Biochemist: This site on an OsmC family protein from Bdellovibrio is mostly helical and crowded with lysine, arginine and glutamate, with a few nonpolar side chains among them. How does a binder grip a surface whose charged groups are so comfortable in water?

The target is: MKFSVKSAAQPGIHVNWQTSTISTDQALPSAVPVQFGGLGRAFSPEDFYALSISNCLIGTFKVYAEKSALQFEEITCDCTLDVDRNEQGVPWMSKVDINVQLYHPSSKEKAEALIKKTIRESMVLNSIKTAINVHFEIIQ

The starting minibinder is: NKEARRIQKEAYEVEDLFFDVIWNYAQSEEQIDQGEALLIKFMKEIDELKANGASAEAFRAKMKEYRQKAKEFKEYLLARQ

The two are predicted to dock like this:
């Protein structure tokens, strides 16, 4: 199983570019973030990293909820990513704080079990070095 | 603590056993709900053992009990296929 993406850019840290995937014909605008001296106003590498975490949690939960016949209104996943420097002075994604909210599930206990399973089995969370802090709330 | 982490890992294995049985063998919402009621009861009983400071032997006995219940539930579902 393989996934394929492409990014292509012209010179200049203030020159935004486009990023694409074989999965769709829609491209996404990409930028060097303002925090690193870029133009911003588009998705940074840090944004894509954090979005990979949030989207993996949401997608995995949707699959598990469907398999368990759990009804719900909405799930949200907010990620806050810290970028720090390591011992060599190189920037790295040091910590992520994740807040999951599930609205109006058909069963609170079933939803709790599925959210816990989702968090421990998330492919992205199990594949990264970033320190992970996850909280969830079920809103009835 | 290594013992607490081992117990938690074993409890997740029992939970996953119930999910596997439900997801692969239940054919109706009623059968899904039956299996998930057993799973939820297991989780509550594990939480009670934690709250009471139960021994490792008590946890392992509980997990053995529910591994047997998962096997029996699978047999129940297969008999109705």
């Amino acid at each position: 199983m393989k996934f394929s993406v492409k990014s292509a850019a012209q010179p200049g840290i203030h020159v935004n570019w486009q990023t694409s995937t074989i999965s769709t014909d829609q491209a996404l605008p990409s930028a060097v973030p303002v925090q690193f001296g870029g133009l911003g106003r588009a998705f940074s590498p840090e944004d894509f990293y954090a979005l990979s975490i949030s989207n993996c949690l949401i997608g995995t939960f949707k699959v598990y909820a469907e398999k368990s016949a759990l009804q719900f209104e909405e799930i949200t996943c907010d990620c806050t990513l810290d970028v720090d420097r390591n011992e060599q002075g190189v920037p790295w994604m040091s910590k992520v704080d994740i807040n999951v909210q599930l609205y109006h599930p058909s069963s609170k206990e079933k939803a709790e079990a599925l959210i816990k399973k989702t968090i421990r089995e998330s492919m992205v969370l199990n594949s990264i070095k970033t320190a992970i802090n996850v909280h969830f709330e079920i809103i009835q | 603590n290594k013992e607490a982490r081992r117990i938690q890992k074993e409890a997740y294995e029992v939970e996953d056993l119930f999910f596997d049985v439900i997801w692969n063998y239940a054919q109706s919402e009623e059968q899904i709900d039956q299996g998930e009621a057993l799973l939820i009861k297991f989780m509550k009983e594990i939480d009670e053992l934690k709250a009471n400071g139960a021994s490792a032997e008590a946890f392992r006995a509980k997990m053995k009990e529910y591994r047997q219940k998962a096997k029996e539930f699978k047999e129940y579902l297969l008999a109705r296929q």

Structural biologist: It can pair with the charges, or pack against the nonpolar patches and the hydrocarbon stems of the long side chains. The starting design does both, using helices 1 and 2. All structures and binding effects here are a model's predictions, presumably sensible but not measured. Each variant is compared with the reference, the best design so far.

Biochemist: What does Trp23→Gln do to the binder?

Structural biologist: It ranks far lower. Trp23, on helix 1, lies against the target's Tyr64, Lys67 and Lys117 and hydrogen-bonds to Ser68. Glutamine can hydrogen-bond too, but lacks the broad ring, which may be why the model cannot place this variant confidently.

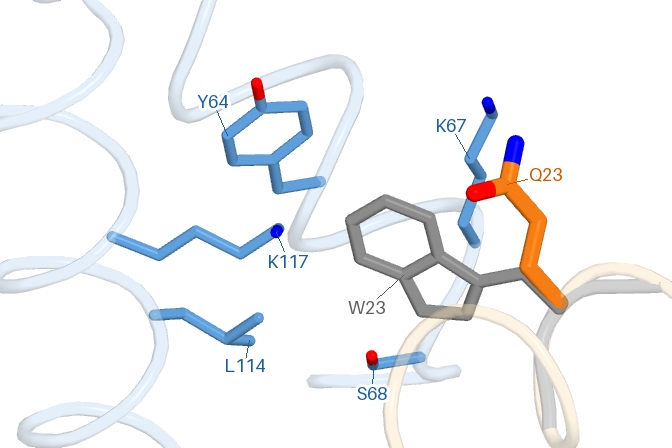
Trp23→Gln overlaid on the reference pose near Tyr64, Lys67, Ser68 and Lys117, with the old side chain gray, the new one orange and target residues blue. Here and below, any dashes link polar atoms that lie close in one sampled model; the text counts only contacts that most of the models share.

Biochemist: And Phe19→Pro?

Structural biologist: Predicted binding is much weaker, with no dependable pose. Phe19, a turn earlier, covers the target's Ala113, Leu114 and Lys117. Proline removes the aromatic ring and a backbone NH, so it probably harms both the packing and the helix.

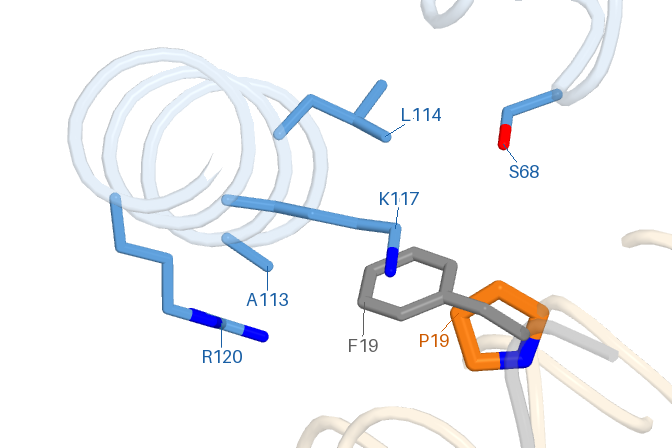
Phe19→Pro overlaid on the reference pose near the target's Ala113, Leu114 and Lys117.

Biochemist: What about Trp23→Ile + Glu29→Tyr?

Structural biologist: That scores far below the reference, and its placement is uncertain. Isoleucine is nonpolar but cannot match tryptophan's reach or its hydrogen bond. Glu29, on helix 2, normally rests on the target's loop residue Ala69, and either edit could be responsible.

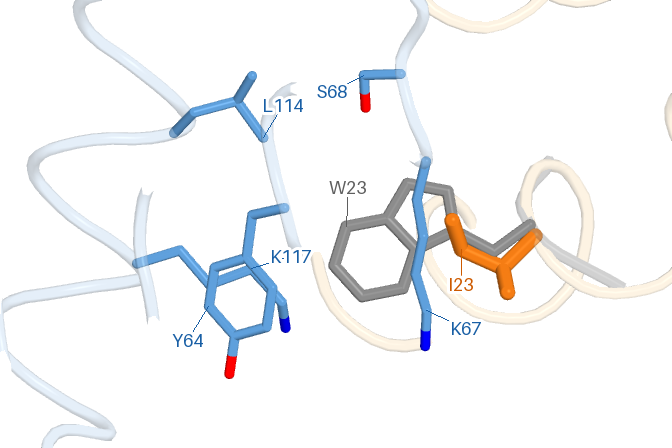
Trp23→Ile overlaid on the reference pose near the target's Tyr64, Lys67 and Ser68.

Biochemist: How does Glu36→Leu + Ile40→Arg fare?

Structural biologist: It is less likely to bind, by the model. On helix 2, Glu36 hydrogen-bonds to the target's Ser68 and forms a salt bridge with Lys110, while Ile40 leans on Glu109. Leucine cannot make those polar links, and arginine adds positive charge near Lys110, but without a reliable pose the cause stays unclear.

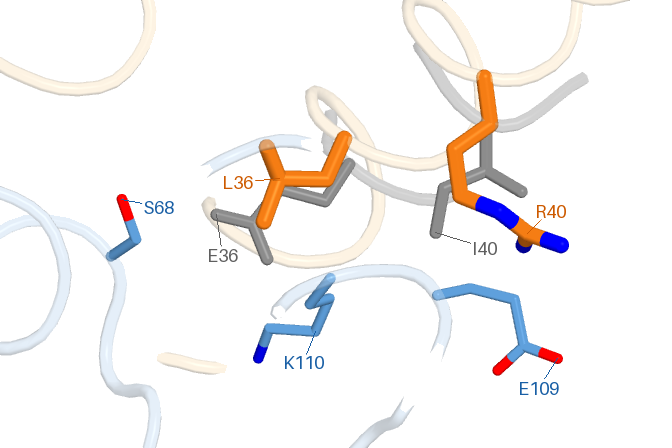
Glu36→Leu + Ile40→Arg beside the target's Ser68, Glu109 and Lys110.

Biochemist: Suppose the only edit is Glu36→Ala.

Structural biologist: It ranks far higher and becomes the reference. The hydrogen bond and salt bridge are gone, and alanine only grazes the target's Lys110, so new contacts do not explain the gain. Perhaps stripping water from the glutamate costs more than its bonds repay, and alanine also favors a helix.

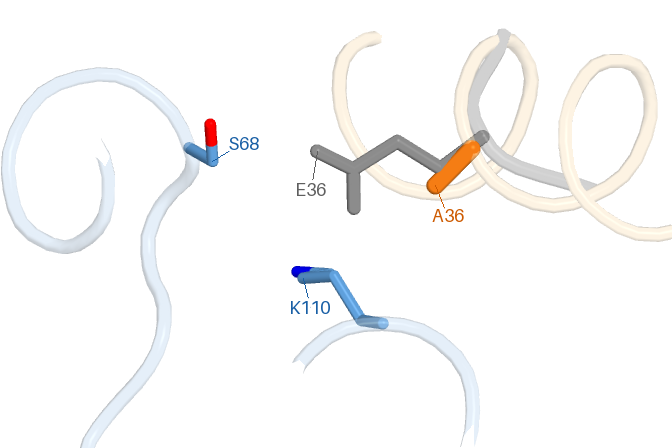
Glu36→Ala beside the target's Ser68 and Lys110.

Biochemist: With Ala36 in place, what does Glu15→Tyr + Glu29→Tyr give?

Structural biologist: The pair is expected to reduce affinity sharply. Helix 1 loses the salt bridge from Glu15 to the target's Arg120, and a bulky ring replaces the glutamate next to Ala69. No trustworthy complex emerges, and the two effects cannot be separated.

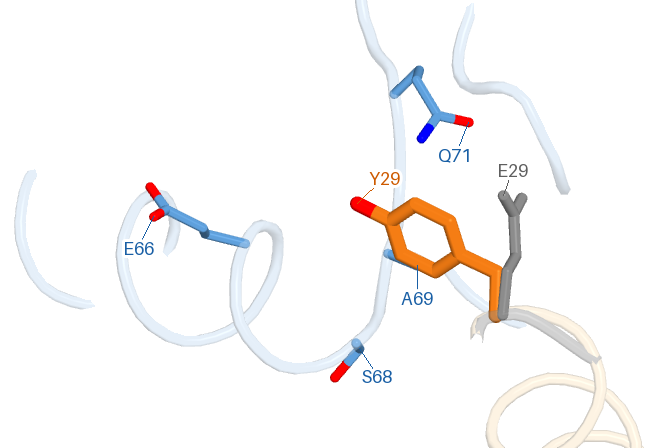
Glu29→Tyr overlaid on the reference pose near the target's Ala69 and Gln71.

Biochemist: And Phe19→Ile + Glu29→Lys?

Structural biologist: This variant falls far below the reference, with no settled pose. A branched side chain replaces the ring on the target's Ala113, Leu114 and Lys117, and the charge beside Ala69 is reversed. Either might suit this lysine-rich site poorly.

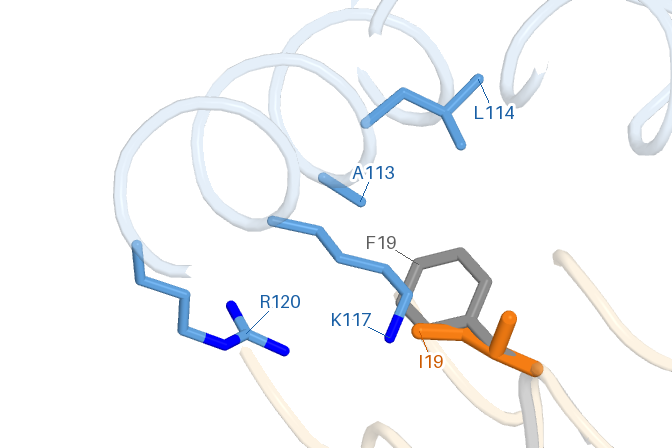
Phe19→Ile overlaid on the reference pose near the target's Ala113, Leu114 and Lys117.

Biochemist: What happens with Met43→Pro + Lys44→Arg?

Structural biologist: By the model, binding is far less likely. Met43 sits against the target's Ala113, and Lys44 pairs with Glu109. Arginine keeps the charge, whereas proline tends to break a helix. I suspect the proline, though the pair does not isolate it and the pose is unreliable.

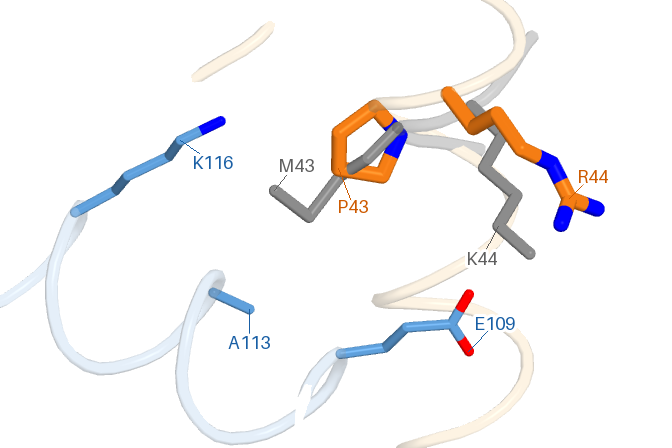
Met43→Pro + Lys44→Arg overlaid on the reference pose near the target's Glu109, Ala113 and Lys116.

Biochemist: How about Trp23→Phe + Lys44→Val?

Structural biologist: It ranks much lower, and the model is unsure where it docks. Phenylalanine is smaller than tryptophan and cannot hydrogen-bond to the target's Ser68, while valine cannot form the salt bridge with Glu109. Both losses could contribute.

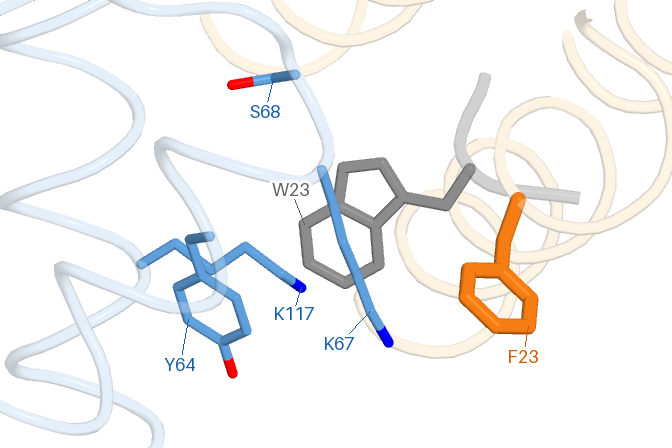
Trp23→Phe beside the target's Tyr64, Lys67, Ser68 and Lys117.

Biochemist: What does Phe19→Ile do by itself?

Structural biologist: Predicted binding is far weaker, again without a credible pose. This edit is therefore damaging even without Glu29→Lys. Being nonpolar seems insufficient here: the target's Ala113, Leu114 and the stem of Lys117 probably need a flat ring to cover them.

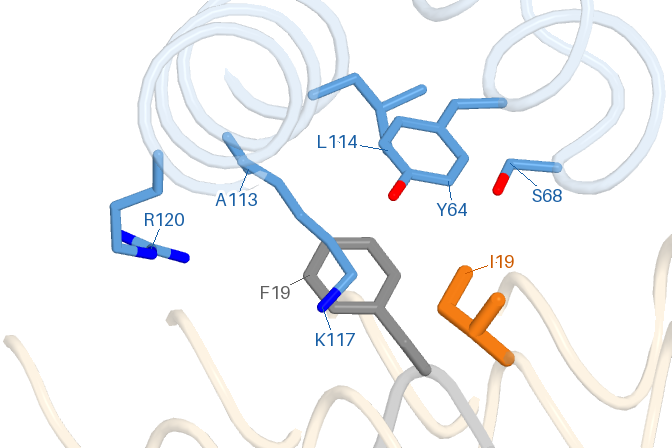
Phe19→Ile among the target's Ala113, Leu114, Lys117 and Arg120.

Biochemist: And Phe19→Tyr?

Structural biologist: It scores above the reference and takes its place. The ring still lies against the target's Leu114 and Lys117, and tyrosine adds a hydrogen bond to the backbone of Ala113. The site seems able to accommodate a hydroxyl while keeping the aromatic packing.

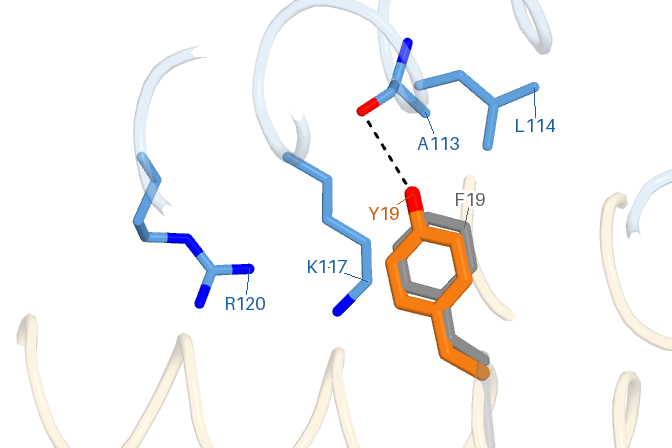
Phe19→Tyr beside the target's Ala113, Leu114 and Lys117.

Biochemist: From there, what about Arg5→Glu + Ala36→Phe?

Structural biologist: Together they are expected to enhance affinity greatly, and both carry forward. Where alanine reaches only the target's Lys110, Phe36 spans Ser68, Lys110 and Leu114, plausibly filling a gap. Position 5, on helix 1, has no lasting target contact with either residue, but could act through overall charge or helix stability. The ring is the more visible explanation, though no variant isolates it.

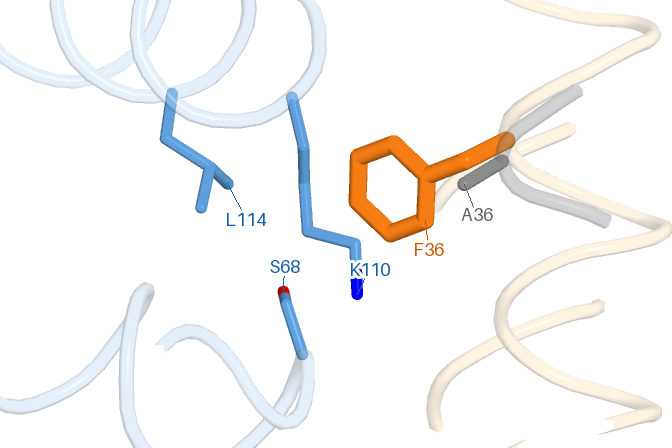
Ala36→Phe beside the target's Ser68, Lys110 and Leu114.

Biochemist: What comes of Tyr19→Met + Ile40→Arg?

Structural biologist: The variant ranks far lower. Methionine still touches the target's Ala113, Leu114 and Lys117, but without the ring or the backbone hydrogen bond. Arg40 rests on Glu109 as isoleucine does, while the salt bridge from the binder's Lys44 to Glu109 disappears. Arginine may crowd out the lysine, but either edit could account for the drop.

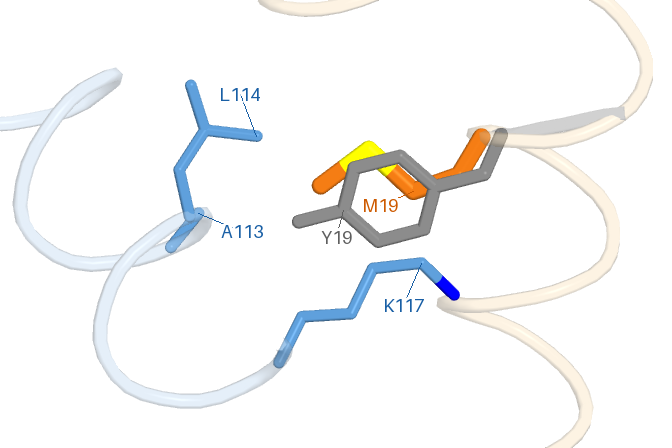
Tyr19→Met beside the target's Ala113, Leu114 and Lys117.

Biochemist: How does Glu29→Phe compare?

Structural biologist: Its predicted binding is weaker. Both side chains lie against the target's Ala69, so the contacts do not explain the difference. This spot may be exposed enough to favor a charged residue, which would fit the low rankings of the pairs containing Tyr29, although Lys29 is never tested alone.

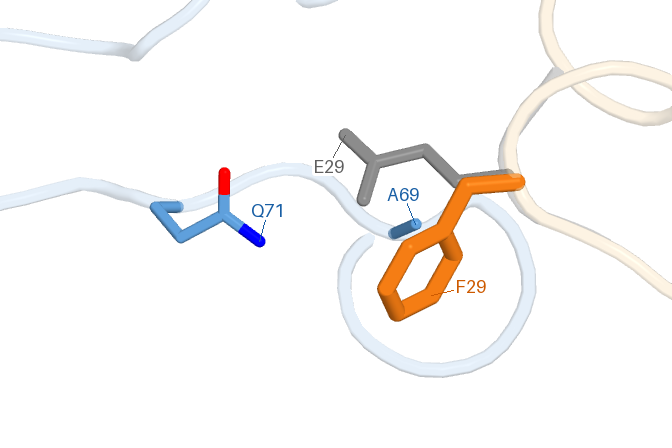
Glu29→Phe beside the target's Ala69 and Gln71.

Biochemist: What if position 19 goes back, Tyr19→Phe?

Structural biologist: It scores about level with the reference, so Tyr19 stays. Phenylalanine keeps contact with the target's Ala113 and Lys117, but loses the hydrogen bond and the contact with Leu114. Tyrosine's earlier advantage, seen before Glu5 and Phe36 arrive, does not recur. I infer that the ring matters more than the hydroxyl.

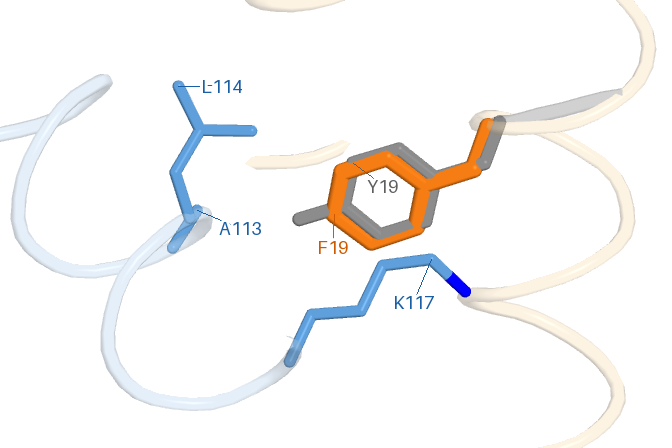
Tyr19→Phe beside the target's Ala113, Leu114 and Lys117.

Biochemist: And Lys44→Arg alone?

Structural biologist: Predicted binding is essentially unchanged, and the reference keeps Lys44. Arginine makes no persistent target contact, so the salt bridge to Glu109 appears dispensable in this background. That also points toward the proline in the earlier Met43→Pro + Lys44→Arg variant.

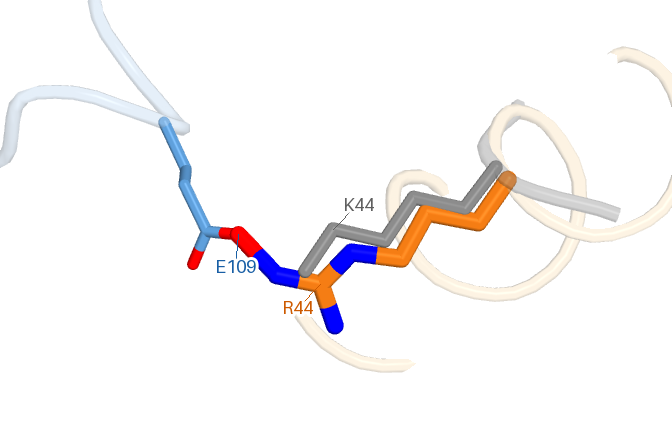
Lys44→Arg beside the target's Glu109.

Biochemist: Which design is best overall?

Structural biologist: The one carrying Arg5→Glu + Phe19→Tyr + Glu36→Phe relative to the start. It ranks far above the starting design, and its interface is predicted with confidence.

Its sequence is: NKEAERIQKEAYEVEDLFYDVIWNYAQSEEQIDQGFALLIKFMKEIDELKANGASAEAFRAKMKEYRQKAKEFKEYLLARQ

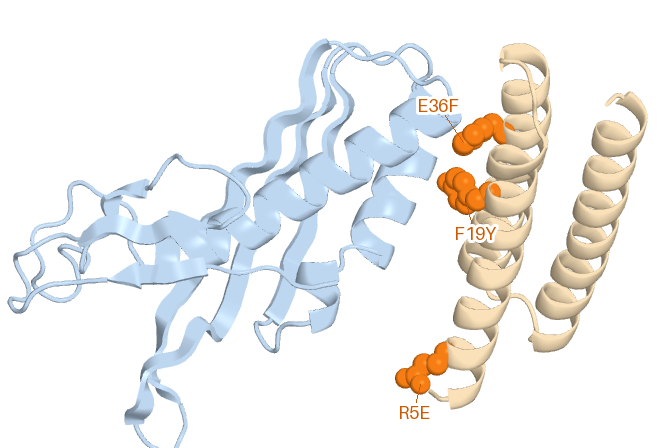
The whole final complex, with the target pale blue, the binder pale orange and the side chains that differ from the start as orange spheres.

Biochemist: So what does this target want from a binder?

Structural biologist: The predictions favor an aromatic center with charges around it. Binder position 19 wants tyrosine or phenylalanine against the target's helix near Ala113 and Lys117. Position 23 does best with tryptophan, against Tyr64, Lys67, Ser68 and Lys117. Position 36 prefers alanine to glutamate despite the lost salt bridge, and phenylalanine, accompanied by Glu5, ranks higher still.

Around these, the best design keeps the binder's Glu15 and Asp16 paired with the target's Arg120, Asp16 also with Lys117, and Asp33 with Lys110. Tyr12, Ile32, Ile40 and Met43 add packing. None of those is tested alone, while position 44 accepts lysine or arginine.

The predictions argue against proline in these helices, nonaromatic residues at 19, smaller side chains at 23 and aromatic rings at 29. Arginine at 40 is also suspect, though it appears only in pairs.